The target is an anti-sigma factor antagonist, or possibly one domain of it, from a candidate division KSB1 bacterium: MLFHFYSAEQMMYCETRHENKVLIVSIASHETHFALAHELRTTVFQHIDNGERRMLVDLSRCEFIDSTFLGVLVGSAKKMNAAQGEFKLAGLGRNVRRLLQLTNLNRVFEAYENRQEALAAFYNCREVF

The starting binder is a nanobody: QVQLQESGGGLEQPGGSLRLSCATSGVLGGGHALGWYRQAPGKQRELVATFIGDDGKYYADFVEGRFTISRDNAKNTVYLQMNGLRPEDTAVYYCHALDIEVRELSVNEYWGQGTQVTVSS

Predicted complex (target, then binder):
């Protein structure tokens, strides 16, 4: 009852898996669009409501994000902050980093070069870097 | 409260031109994005062009230099000049604004009701 096995279309662009108690949401699209933004919001919000407190959004396969997707990222960070959890980004390309700078949102997110660095950051006191 | 009202849609022939207008009412605090999306029947809504941040502009690849986004801050209006129209540009065009209050991460997203653009085949 808790989830839909026939929801492949709802999971078309967002792939999820756990690694070391971090939920990794991987964006399986070169460019974002309106439906992907909706899918990300649904995925993130449902997992936070279900108790996830360590979440990583991996954008390494994504060269461009649009304004609706940007709004979802900010809303996701806000929701996780309200739940006293951790929300991190990884794999930001040049275009995405420039978008965050132009919008003064570059300091809103903890963002890392790659998935491995982001995962290590959830366990700062356990890792030497 | 912010409201967005589009105008300027209509019927055109291939190669023709249209200018869309989106009048904004109310106060957009951060002004993180202001621009245009479109949705054709049976397709996903997609970004066409938008202002991003203070001086950024973005155009979707399918625009291919045919459309130009501009604004008149004195009239609180954003425009989309559409040249070289093609039948595949047929869609409802939506004005979109994203305004984020950074200190509290309050996301305010606004959509207009849309204006129909039809390009005869």
């Amino acid at each position: 009852m808790l989830f839909h096995f026939y929801s492949a279309e709802q999971m078309m662009y967002c792939e999820t898996r756990h690694e070391n108690k971090v939920l990794i949401v991987s964006i399986a699209s070169h460019e974002t669009h309106f439906a992907l933004a909706h899918e990300l919001r649904t995925t993130v919000f449902q997992h936070i409501d279900n108790g996830e407190r360590r979440m990583l959004v991996d954008l390494s396969r994504c060269e461009f994000i649009d304004s609706t997707f940007l709004g979802v990222l900010v809303g996701s960070a806000k929701k996780m902050n309200a739940a006293q959890g951790e929300f991190k980004l990884a794999g930001l390309g040049r275009n995405v980093r420039r978008l965050l700078q132009l919008t003064n949102l570059n300091r809103v997110f903890e963002a890392y070069e790659n998935r491995q660095e982001a995962l290590a950051a959830f366990y700062n006191c356990r890792e030497v870097f | 409260q912010v409201q967005l009202q589009e105008s300027g849609g209509g019927l055109e022939q291939p190669g023709g031109s249209l200018r869309l207008s989106c009048a904004t009412s109310g106060v957009l605090g951060g002004g993180h994005a202001l621009g245009w999306y479109r949705q054709a029947p049976g397709k996903q809504r997609e970004l066409v062009a938008t202002f991003i941040g203070d001086d950024g502009k973005y155009y979707a690849d399918f625009v291919e230099g045919r459309f130009t986004i501009s604004r008149d801050n004195a009239k609180n209006t954003v425009y989309l000049q559409m040249n070289g129209l093609r039948p595949e540009d047929t869609a409802v065009y939506y004005c979109h604004a994203l305004d984020i209050e950074v200190r509290e991460l309050s996301v305010n997203e606004y959509w207009g009701q849309g204006t129909q653009v039809t390009v005869s085949s």

The site is largely helical. Nanobody CDR3 lies across target L70, G71, V74 and K78, CDR1 and CDR2 reach target L99 and T103, and the framework meets target F34, F64 and D66 to T68. Numbering is sequential along each chain and follows no antibody scheme. All structures and binding effects described here are computed, and none is an experimental measurement. Each step mutates the nanobody and is compared with the best design so far, called the reference.

The first step changes I to F at position 52, G to P at 53, V to I at 102 and S to M at 106. Binder I52 rests on target L99 and binder S106 hydrogen-bonds to target K78, while the other two only graze the target. The variant is predicted to bind far less tightly than the reference and is discarded. It has no reliable pose, so the cause is uncertain, although methionine cannot preserve the serine's hydrogen bond.

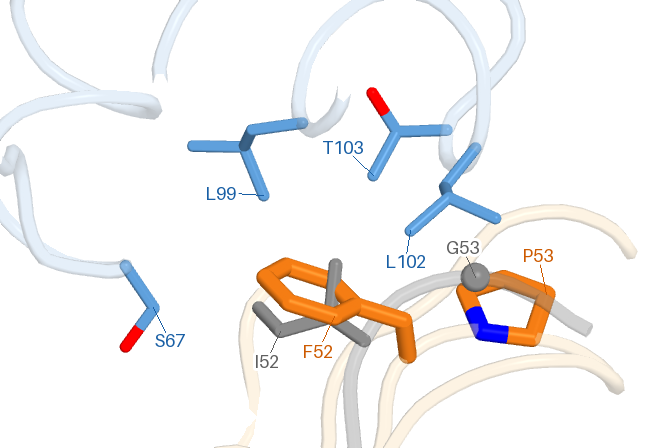
I to F at 52 and G to P at 53 are laid onto the reference pose near target L99, L102 and T103, with old side chains gray, new ones orange and target residues blue. Each close-up shows one of several predicted models, with close polar atoms joined by dashes; the text goes by what most predictions agree on, which may be fewer bonds.

The next step changes G to S at position 53, H to R at 96, L to F at 98 and I to L at 100. Binder G53 skims target L102 and T103, and the CDR3 residues cover target S67, T68, L70, G71, V74 and L105. The model indicates a greatly weakened interface, and the reference stands. No dependable pose emerges; the larger side chains may crowd the helix.

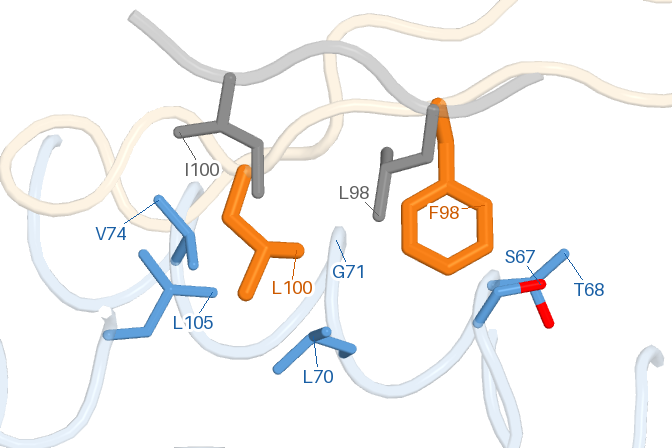
L to F at 98 and I to L at 100 are laid onto the reference pose beside target L70, G71 and V74.

S to D at position 106 replaces the CDR3 serine that hydrogen-bonds to target K78. This variant is kept as the new reference, with better predicted binding. Aspartate forms a salt bridge with the same lysine. Pairing the charges probably outweighs the accompanying loss of binder H96's hydrogen bond to target S67 and binder L98's contact with target L70.

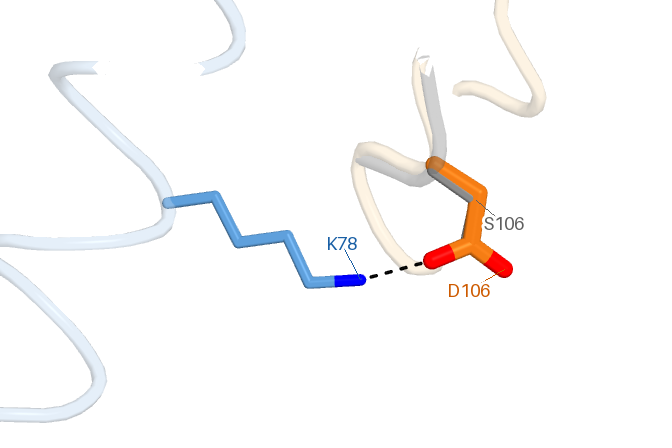
S to D at 106 is shown with target K78.

The following step changes I to D at position 52, Y to D at 58, L to F at 105 and D to Y at 106. The original residues touch, respectively, target L99, F64, the V74/K78/V108 patch and the charge of K78. Predicted binding is far weaker, and the variant is set aside without a credible pose. Removing the salt bridge and placing carboxylates against hydrophobic residues could both contribute.

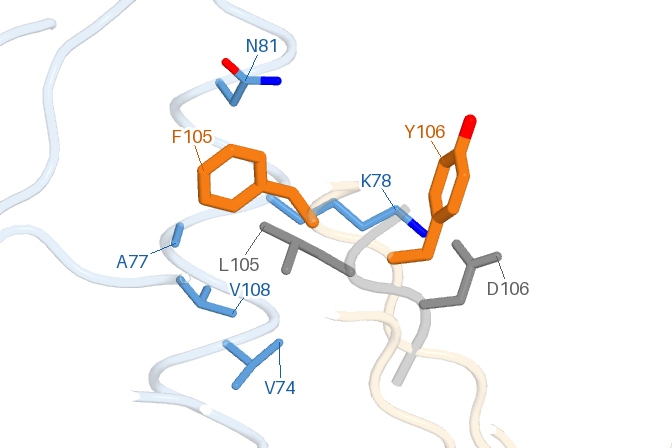
L to F at 105 and D to Y at 106 appear beside target V74, K78 and V108.

Next come G to K at position 53, Y to P at 58, L to Y at 105 and V to L at 107. Binder G53 lies near target L102, Y58 leans on target F64, and the CDR3 pair flanks target V74. In the model, the interface is severely weakened, so the reference is unchanged. The binder cannot be placed reliably; proline may distort its strand, or the larger CDR3 residues may not fit.

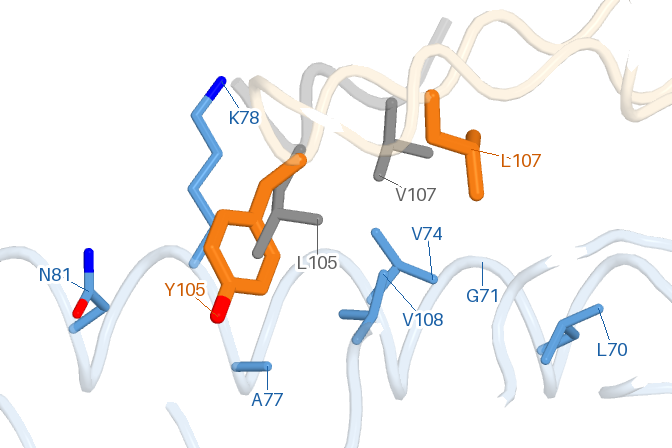
L to Y at 105 and V to L at 107 appear near target G71, V74 and K78.

Another step changes I to L at position 52, G to S at 53, L to F at 105 and E to D at 109. Binder I52 and G53 face target L99 and L102, binder L105 covers target V74, and binder E109 hydrogen-bonds to target T68. The variant is dropped, with much worse predicted binding and an uncertain pose. Even fairly conservative mutations may disturb the fit when combined, but none can be blamed individually.

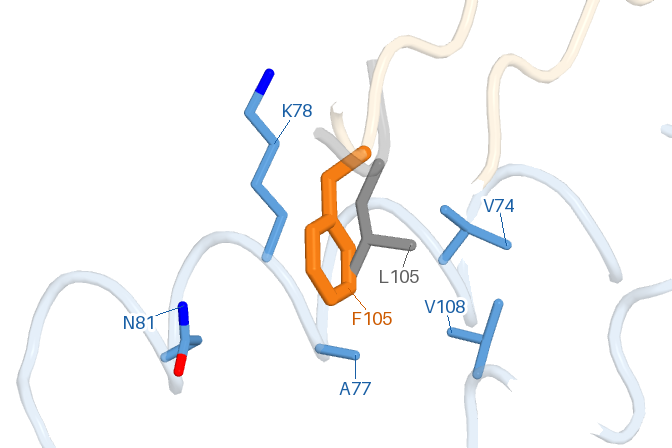
L to F at 105 is shown among target V74, K78 and V108.

A to M at position 33 lengthens a CDR1 side chain that hardly reaches target S67. The variant is predicted to bind more tightly and becomes the reference. Methionine settles against S67, and binder H96 regains its hydrogen bond there. Binder Y37 bonds to that serine's backbone and exchanges a hydrogen bond to target T68 for packing. The flexible side chain plausibly fills space that alanine leaves empty.

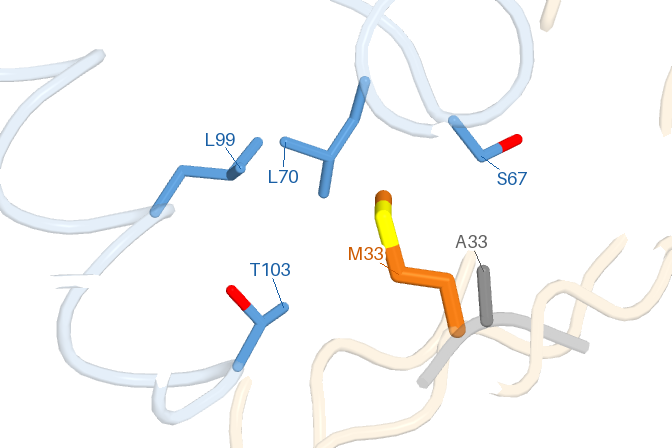
A to M at 33 is shown with target S67, L70, L99 and T103.

The next variant combines M to H at position 33, Y to K at 58, E to D at 104 and L to V at 105. These residues touch target S67, F64, K78 (through the binder's backbone) and the V74 patch, respectively. The model points to a much weaker interface, and the reference is retained. With no trustworthy pose, lost hydrophobic packing is only a possible explanation.

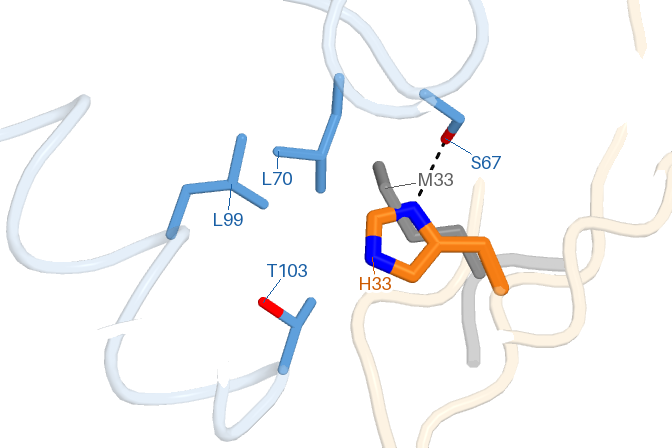
M to H at 33 appears near target S67, L70 and L99.

V to N at position 107 alters a CDR3 residue seated on target G71 and V74. Predicted binding is worse, and the variant is dropped. The nanobody adopts a different pose, in which asparagine merely brushes target L99. A polar amide probably suits the original nonpolar surface poorly, suggesting that valine helps hold the loop in place.

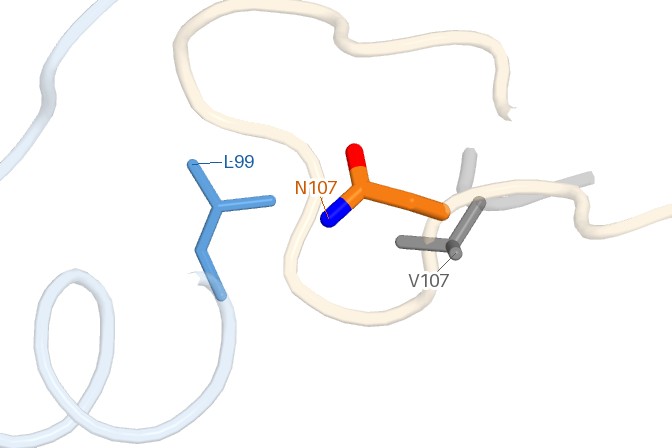
V to N at 107 is shown near target L99, with the old binder laid onto the new pose.

L to Y at position 98 replaces a leucine that now lies against target S67, L70 and G71. This variant is expected to bind far less tightly and is not retained. No convincing pose is found. Glycine lets the binder approach the helix closely here, probably leaving too little room for a rigid aromatic ring.

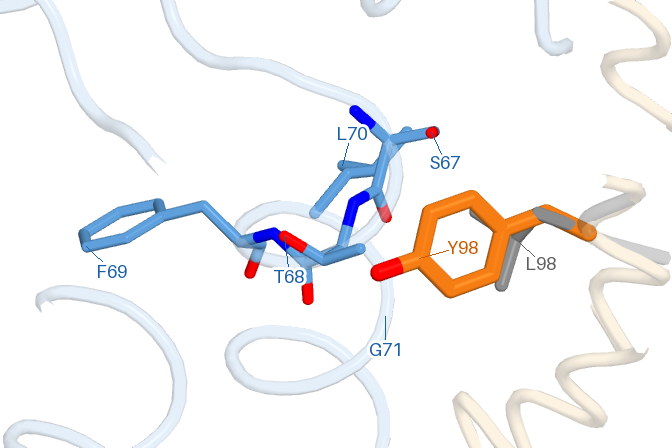
L to Y at 98 is laid onto the reference pose beside target S67, L70 and G71.

The following step changes G to D at position 30, D to R at 54, Y to R at 58 and E to H at 109. Binder Y58 rests on target F64, G30 and E109 now just brush target N104 and T68, and D54 has no steady contact. The model indicates a stronger interface, and all four mutations enter the reference. Binder R58 keeps the F64 contact and forms a salt bridge with target E31, while the other three remain marginal or unengaged. Binder M33 also reaches target L99, and H96 loses packing against target S67. Arginine's long stem and charged tip offer a likely explanation, but its contribution is not isolated.

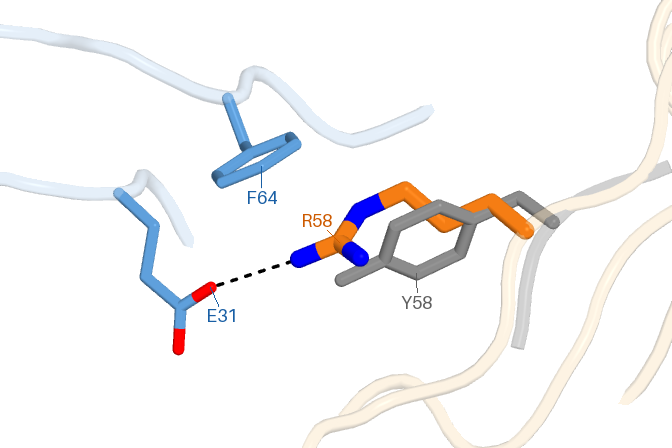
Y to R at 58 is shown with target E31 and F64.

Within CDR3, the next step changes H to Y at position 96, L to Y at 98, I to L at 100 and L to F at 105. Together these residues span the target helix from S67 to K78. Predicted binding is far worse, the pose is unresolved, and the variant is dropped. Tyrosine at 98, already unfavorable alone, may be enough to explain this.

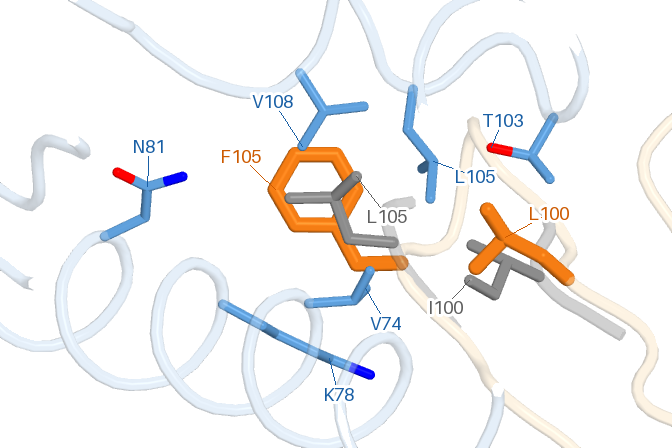
I to L at 100 and L to F at 105 appear near target V74, L105 and V108.

V to I at position 102 enlarges a residue in slight contact with target N104, L105 and V108. The variant is predicted to bind about as tightly as the reference, which stays in place. Isoleucine rests against target L105, but this peripheral contact apparently adds little.

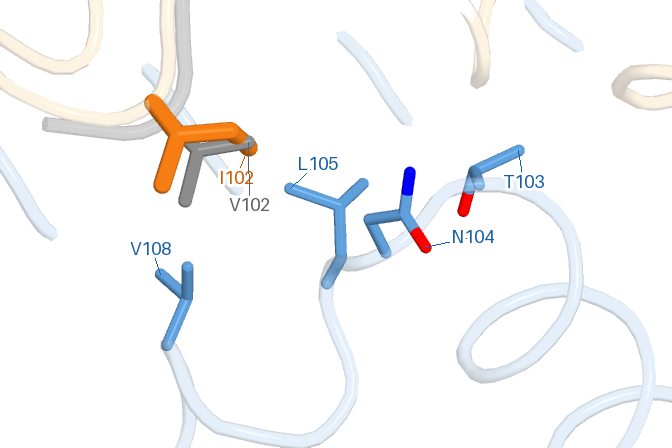
V to I at 102 is shown with target N104, L105 and V108.

L to T at position 98 shortens the side chain covering target S67, L70 and G71. The modelled interface weakens, and leucine is retained. Threonine hydrogen-bonds to S67 and binder I100 reaches target L70, but these gains seem not to replace the lost packing. Taken with the tyrosine result, this suggests a space suited to a medium-sized aliphatic residue.

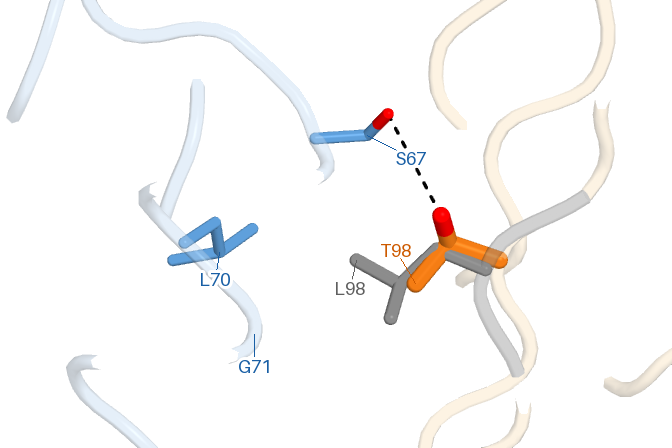
L to T at 98 is shown with target S67, L70 and G71.

G to R at position 31 adds a side chain where CDR1 skirts target L102, T103 and N104. The variant is dropped, with worse predicted binding. Arginine finds no stable partner, and binder M33 loses contact with target T103. Glycine may permit a loop shape that positions the methionine.

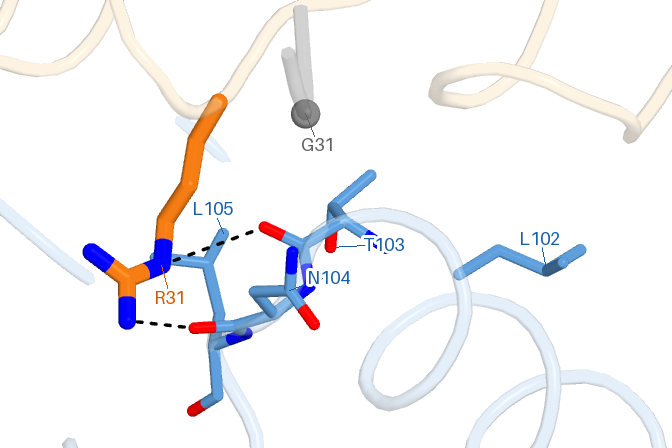
G to R at 31 appears near target L102, T103 and N104.

The best design overall carries G to D at 30, A to M at 33, D to R at 54, Y to R at 58, S to D at 106 and E to H at 109. It has a confidently modelled interface and is predicted to bind far better than the starting nanobody.

Its sequence is: QVQLQESGGGLEQPGGSLRLSCATSGVLGDGHMLGWYRQAPGKQRELVATFIGRDGKRYADFVEGRFTISRDNAKNTVYLQMNGLRPEDTAVYYCHALDIEVRELDVNHYWGQGTQVTVSS

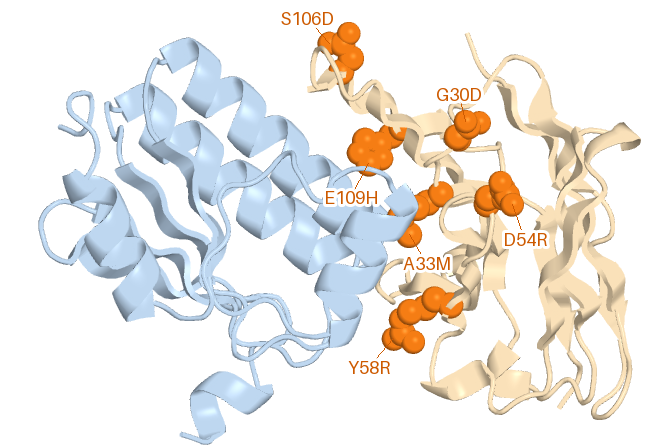
The final complex shows the target in pale blue, the binder in pale orange and side chains that differ from the start as orange spheres.

For this target, the predictions favor a close-fitting hydrophobic center flanked by complementary charges. Binder L98, I100, L105 and V107 provide aliphatic cover around target L70, G71 and V74, and a long, flexible M33 reaches target S67, L99 and T103. An acidic residue at binder position 106 pairs with target K78. Arginine at 58 appears to suit target E31 and F64, although it succeeds only in combination. Binder Y37 and H96 supply hydrogen bonds around target S67, I52 covers target L99 and L102, and R45 and W111 meet target F34.

The predictions disfavor tyrosine or threonine at binder position 98, asparagine at 107 and arginine at 31. Aromatic residues at 105 and replacements at 52 or 53 also warrant caution, but they occur only alongside other mutations, so their individual effects remain unknown.